# Refining a minibinder against a MarR-family regulator

The target is a DNA-binding transcriptional regulator of the MarR family, and the sequence used may represent just one domain of it.

Target sequence: MTAPPPPVGPENPVETATEDATENATENATENWLRLDTQICFSLHAASRAFNGVYRVILKDLGVTYPQYLVLLVLWEEGPLPVKKLGEHLRLDSGTLSPLLKRLETAGLVRRERSARDERSVEIRLTEKGTSLRARAQEVPRRILTATGFDPTEIGALRERLDELTAALDMAATEET

Starting minibinder, 68 residues with three helices: SYKGLDEADFEAIFEEALLEAAQFGELSEAGIFYFFISVLKYKGFYDEEYYDFLYRVFKKFYDFYFNN

The site was largely helical and rich in positive charge, including target R49, R56, K60 and R103. It also offered polar groups at T65, Q68 and T96 and nonpolar surface at P67, P99 and L100. The binder's first helix made most of the initial contacts.

Each step made substitutions in the best design so far and was compared with that design. All structures and effects on binding described here came from computation rather than experiment.

## Step 1: E26Q/A30E

E26Q in a binder loop, together with A30E in helix 2, gave a better predicted binder. Neither position touched the target consistently before or after, and elsewhere binder E11 stopped resting against target R103. The contacts did not explain the gain. Both substitutions were carried forward.

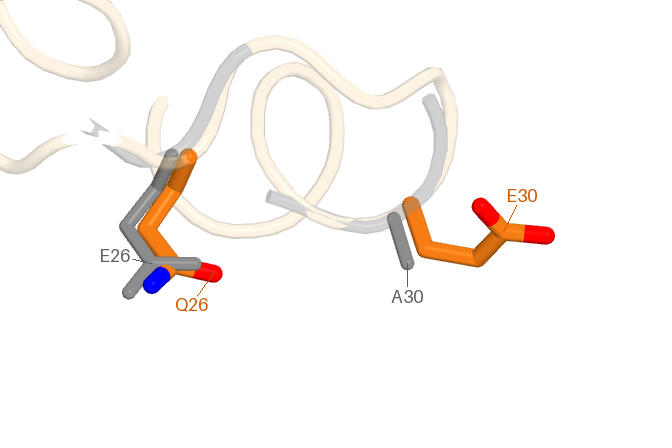
E26Q/A30E, with old side chains in gray and new ones in orange; target residues, blue in these close-ups, are too distant to appear here. Throughout, dashed lines are the polar contacts of just the one model drawn; the text counts only contacts that most of the models share.

## Step 2: I13V/E15K

The helix 1 pair I13V/E15K ranked far lower and was discarded. Binder E15 had hydrogen-bonded to target T65 and Q68, whereas I13 had only grazed target R56. The variant could not be placed reliably on the target. Lysine cannot accept hydrogen bonds as glutamate does, making E15K the likelier cause, though it was not tested alone.

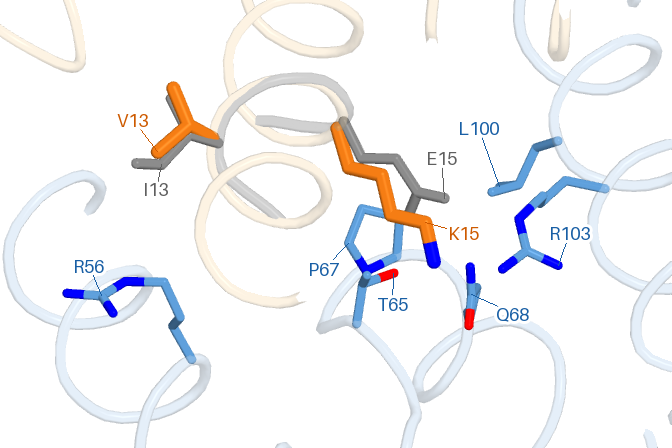
I13V/E15K laid onto the earlier design's pose, with target R56, T65, P67, Q68, L100 and R103.

## Step 3: D6E/L27W

The loop substitutions D6E/L27W were predicted to diminish binding greatly and were dropped. Binder E6 preserved the salt bridge to target K60. Binder L27 had lain against target G95, and tryptophan extended that contact to D93 and T96. The bulky ring may have fitted poorly despite covering more surface, but either substitution could have been responsible.

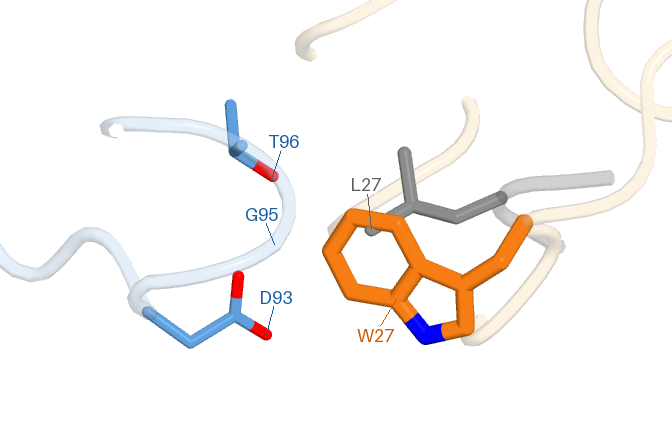
L27W beside target D93, G95 and T96, with the old binder laid onto the new pose.

## Step 4: F64N

With F64N in helix 3, the design underperformed in silico. The phenylalanine had rested against target R103, while asparagine only brushed target K102. Binder E11 regained its packing with R103, evidently without making up the loss. An aromatic ring probably covers arginine's long side chain better than a small amide can. F64 stayed.

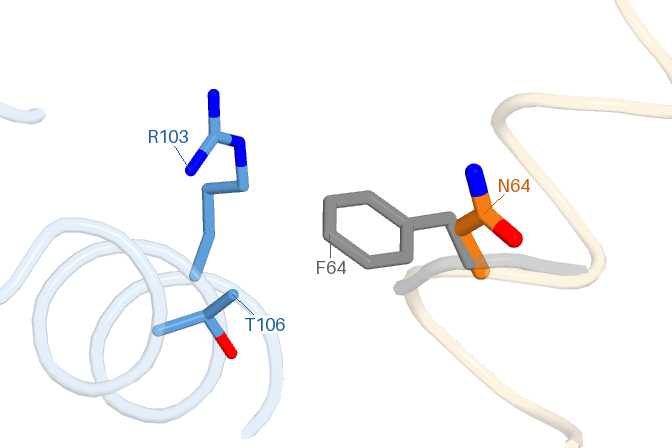
F64N with target R103 and T106.

## Step 5: L18Y

L18Y, in helix 1, was predicted to boost binding. Leucine had scarcely reached target T96, but tyrosine lay against it and hydrogen-bonded to its backbone. A long, rigid side chain tipped with a hydroxyl seemed to suit this spot.

Elsewhere, binder D9 gained packing with target R56, and binder N68 a backbone hydrogen bond with target K102. Binder E15 and A22 drew away from target P67 and T96, respectively. Y18 joined the best design so far.

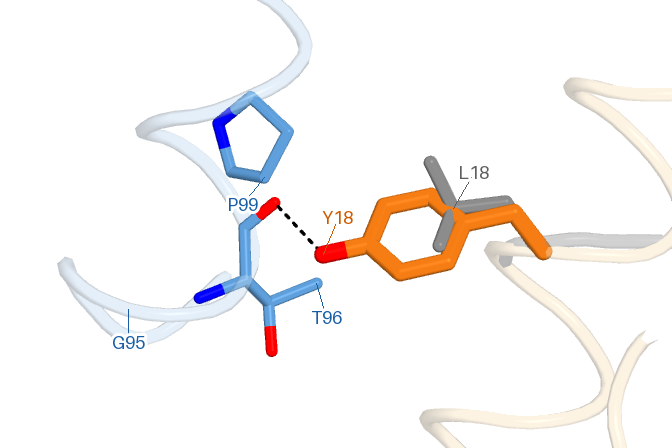
L18Y near target G95, T96 and P99, with the old binder laid onto the new pose.

## Step 6: F35H

The helix 2 substitution F35H ranked about the same and was not kept. Neither ring made lasting contact with the target, consistent with the neutral result. Binder E11 picked up packing against target R103, while binder N68 lost its backbone hydrogen bond with target K102.

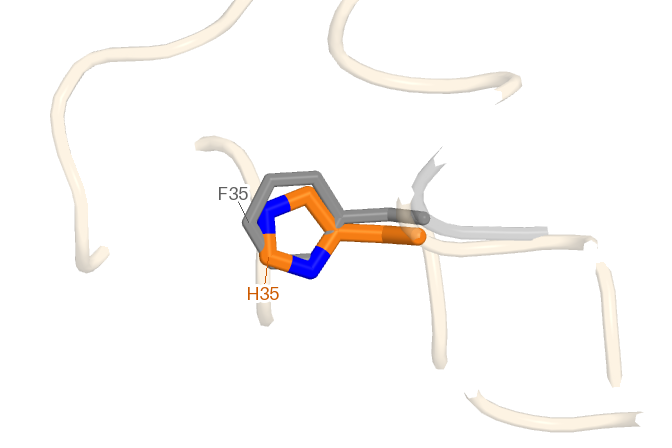
F35H, with no target residue near enough to draw.

## Step 7: E15R/N68S

Combining E15R in helix 1 with N68S at the C-terminus produced a far poorer predicted binder, which was rejected. Binder E15 had hydrogen-bonded to target T65 and Q68, and N68 had made a backbone hydrogen bond with target K102. No dependable binding arrangement emerged for the variant. As in step 2, a positive charge at binder position 15 accompanied a large loss, suggesting that the carboxylate mattered, although a second substitution again clouded the cause.

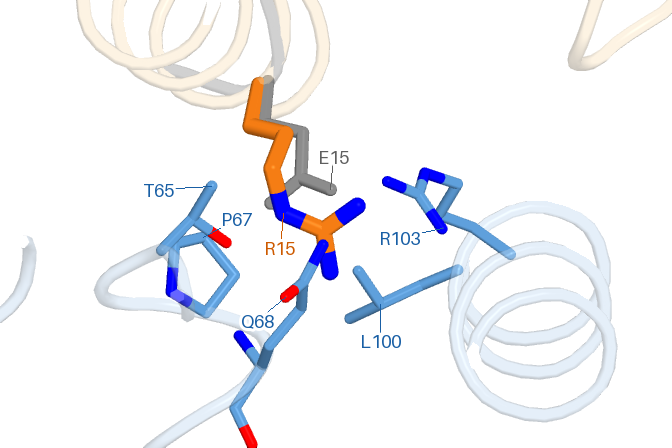
E15R laid onto the earlier design's pose, with target T65, P67, Q68, L100 and R103.

## Step 8: E30A

E30A, restoring the original helix 2 residue, left predicted binding essentially unchanged. Neither side chain engaged the target persistently in this comparison. That hinted that E26Q had mattered more in step 1, although the binder had since acquired Y18. E30 remained.

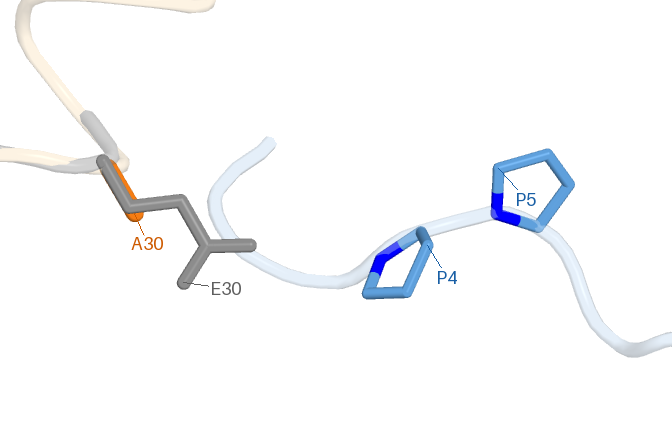
E30A with target P4 and P5.

## Step 9: K43M

The design carrying K43M in helix 2 performed about equally well in silico. Lysine had skimmed target R49, N52 and G53, whereas methionine leaned on target R56. Around that arginine, binder I13 gained packing and E16 a salt bridge, while D9 lost both kinds of contact. These exchanges may have cancelled out, and removing a positive charge near the target's arginines brought no clear benefit. The substitution was set aside.

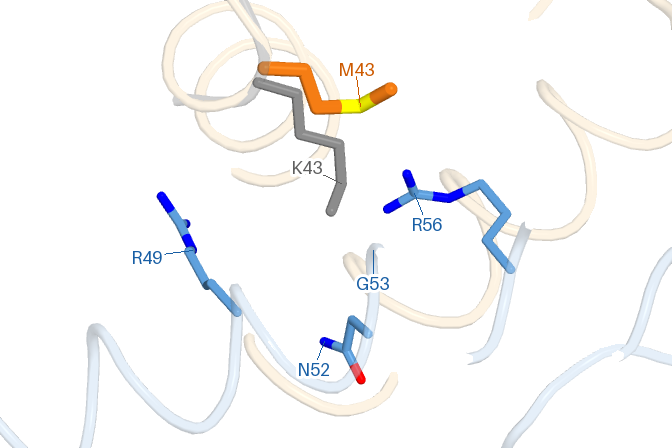
K43M with target R49, N52, G53 and R56.

## Step 10: Y18T

Y18T, in helix 1, ranked lower. Threonine hardly reached target T96, and the hydrogen bond to its backbone disappeared. New packing by binder L19 and A22 against T96, and by E15 against target P67, did not compensate. Threonine also carries a hydroxyl, but presumably on too short a side chain. Y18 was retained.

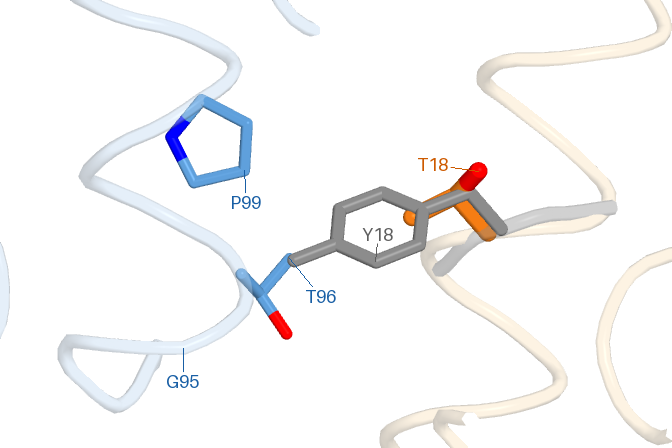
Y18T with target G95, T96 and P99.

## Step 11: D9E

Lengthening a helix 1 acid through D9E made a poorer predicted binder. The salt bridges to target R56 and K60 survived, but the side chain's packing shifted from R56 to K60. Because the charge was unchanged, the shorter aspartate probably offered a better fit or had less flexibility to lose. D9 stayed.

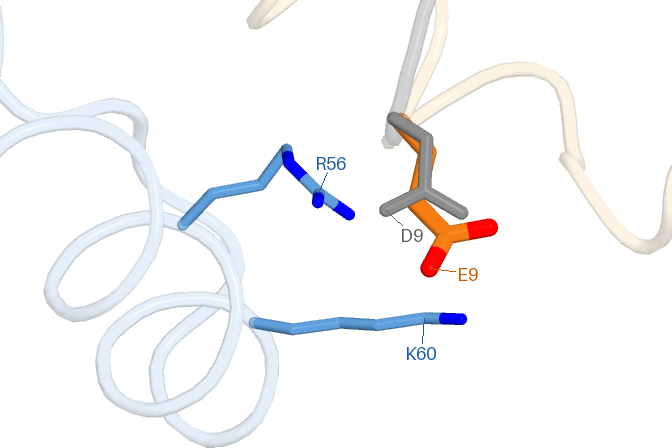
D9E with target R56 and K60.

## Step 12: I13K

I13K, also in helix 1, underperformed in silico and was dropped. Isoleucine's faint contact with target R56 vanished, although binder Y18 gained a hydrogen bond to the backbone of target L100 and binder A22 met target T96. These contacts did not readily explain the loss. Added positive charge near R56, or disturbed packing within the binder, might have contributed.

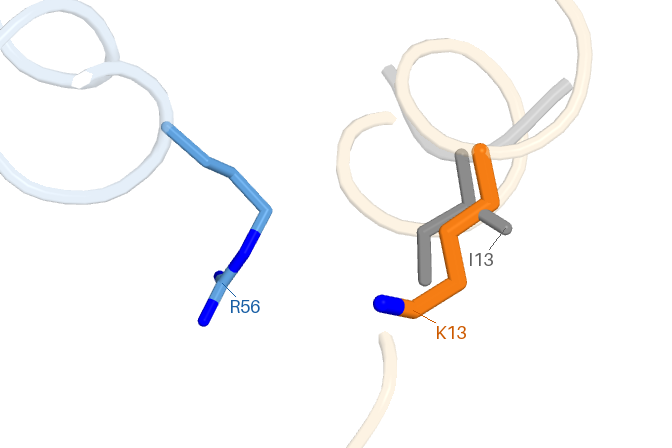
I13K with target R56.

## Step 13: K43Y

With K43Y in helix 2, the variant outperformed the best design so far in silico. Where lysine had made only glancing contacts, tyrosine settled against target R49 and G53 and hydrogen-bonded to the R49 backbone. Binder E16 also gained a salt bridge to R49, while binder S38 lost its hydrogen bond to it.

Since methionine had removed the same charge without benefit, the ring and hydroxyl were the likely source of the gain. Glycine leaves room on a helix surface for a ring to lie close. Y43 was carried forward.

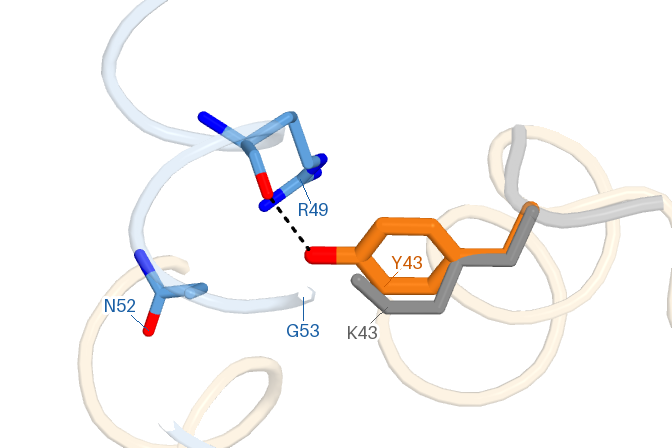
K43Y with target R49, N52 and G53.

## Step 14: Y18L/K60R

Y18L/K60R, in binder helices 1 and 3, was predicted to diminish binding and was not adopted. Leucine gave up the hydrogen bond and most of the contact with target T96. Binder L19 also lost touch with target L92, while E15 regained target P67. Binder position 60 had no stable target partner with either side chain, so losing the tyrosine was the likelier cause, in line with steps 5 and 10.

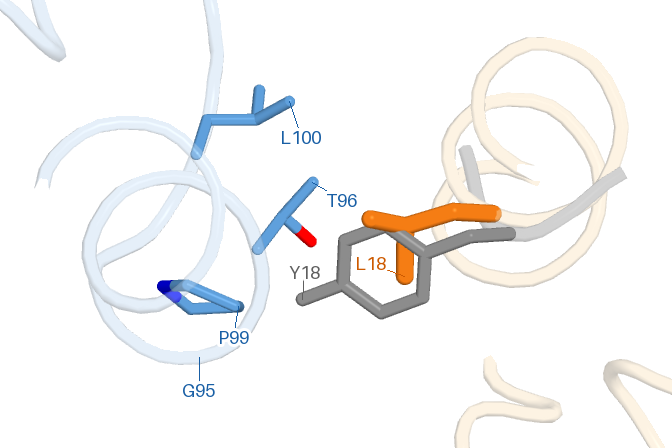
Y18L with target G95, T96, P99 and L100.

## Step 15: L19H/K59I

Pairing L19H in helix 1 with K59I in helix 3 gave a design that ranked far lower. Histidine kept leucine's contacts with target P67 and L92 and added T96, while isoleucine lost lysine's contact with target M1. Binder Y18, S38 and Y42 gained hydrogen bonds, but Y43 no longer lay against target R49. Burying polar histidine against nonpolar residues may have been costly, though its effect was not separated from that of K59I. Neither was kept.

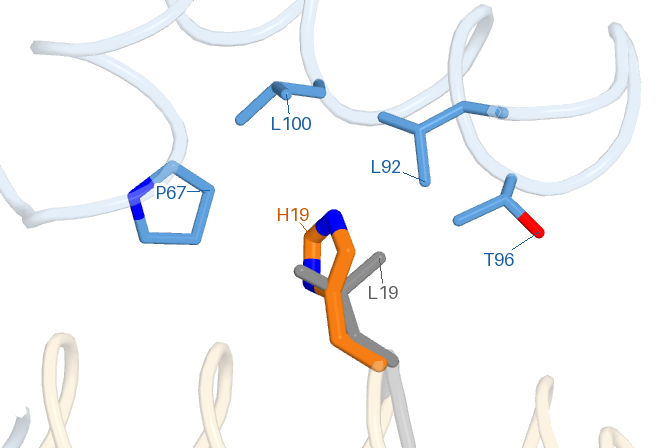
L19H with target P67, L92, T96 and L100.

## Step 16: Y65G

Y65G, in helix 3, yielded a poorer predicted binder. Tyrosine had covered target P99 and R103, while glycine merely grazed P99. Binder D9 and E11 gained contacts, and Y43 lost its packing with target R49. Removing the ring probably sacrificed useful surface, and glycine may also have loosened the helix. Y65 remained.

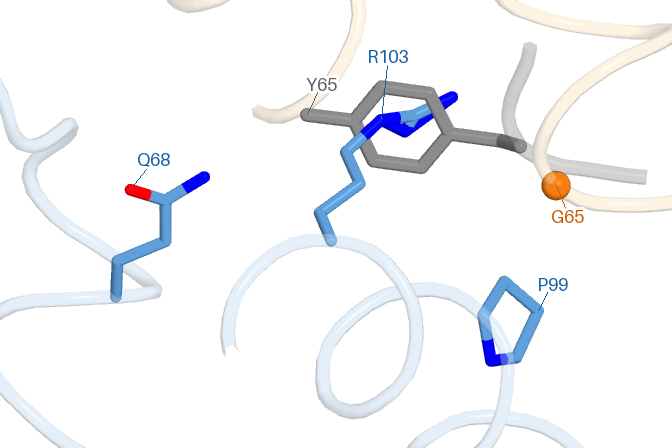
Y65G with target Q68, P99 and R103.

## Step 17: E20K

The helix 1 charge reversal E20K underperformed in silico and was rejected. Glutamate's salt bridge with target R49 gave way to a marginal contact with target H45. Binder E16 also lost its salt bridge to R49, and Y43 its packing there, suggesting that lysine unsettled the whole cluster around this arginine.

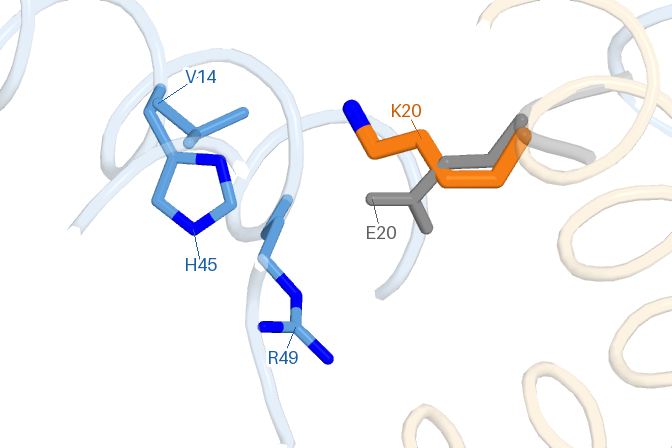
E20K with target V14, H45 and R49.

## The resulting design

The best design overall came from step 13 and carried L18Y/E26Q/A30E/K43Y. It ranked far higher than the start, with a confidently predicted interface.

Final sequence: SYKGLDEADFEAIFEEAYLEAAQFGQLSEEGIFYFFISVLKYYGFYDEEYYDFLYRVFKKFYDFYFNN

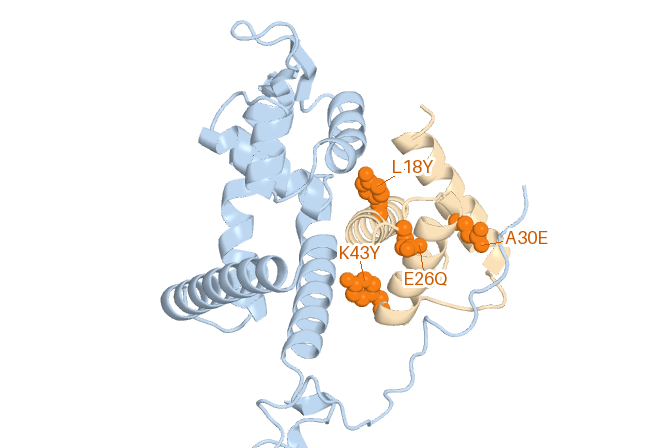
The whole final complex, with the target pale blue, the binder pale orange and side chains that differ from the start as orange spheres.

## What this target wants from a binder

The predictions favor an acidic first helix: aspartate at binder position 9 for target R56 and K60, glutamate at 15 for target T65 and Q68, and glutamate at 20, supported by E16, for target R49. They also favor tyrosines at binder positions 18 and 43, which combined packing with hydrogen bonds to the target backbone at T96 and R49, respectively.

Aromatic rings at binder positions 64 and 65 suited the surface around target R103, and leucine at 19 appears the safer choice beside target P67 and L92. In the final model, binder E30, F33, Y34, Y51, Y55 and K59 also met the target's proline-rich N-terminus, though the aromatic residues there were never varied.

The predictions argue against positive charge at binder positions 13 and 20, and probably 15, against lengthening D9, and against shrinking the rings at 18, 64 or 65. A polar residue at 19 or a bulky one at 27 also deserves caution, although each was tried only as part of a pair.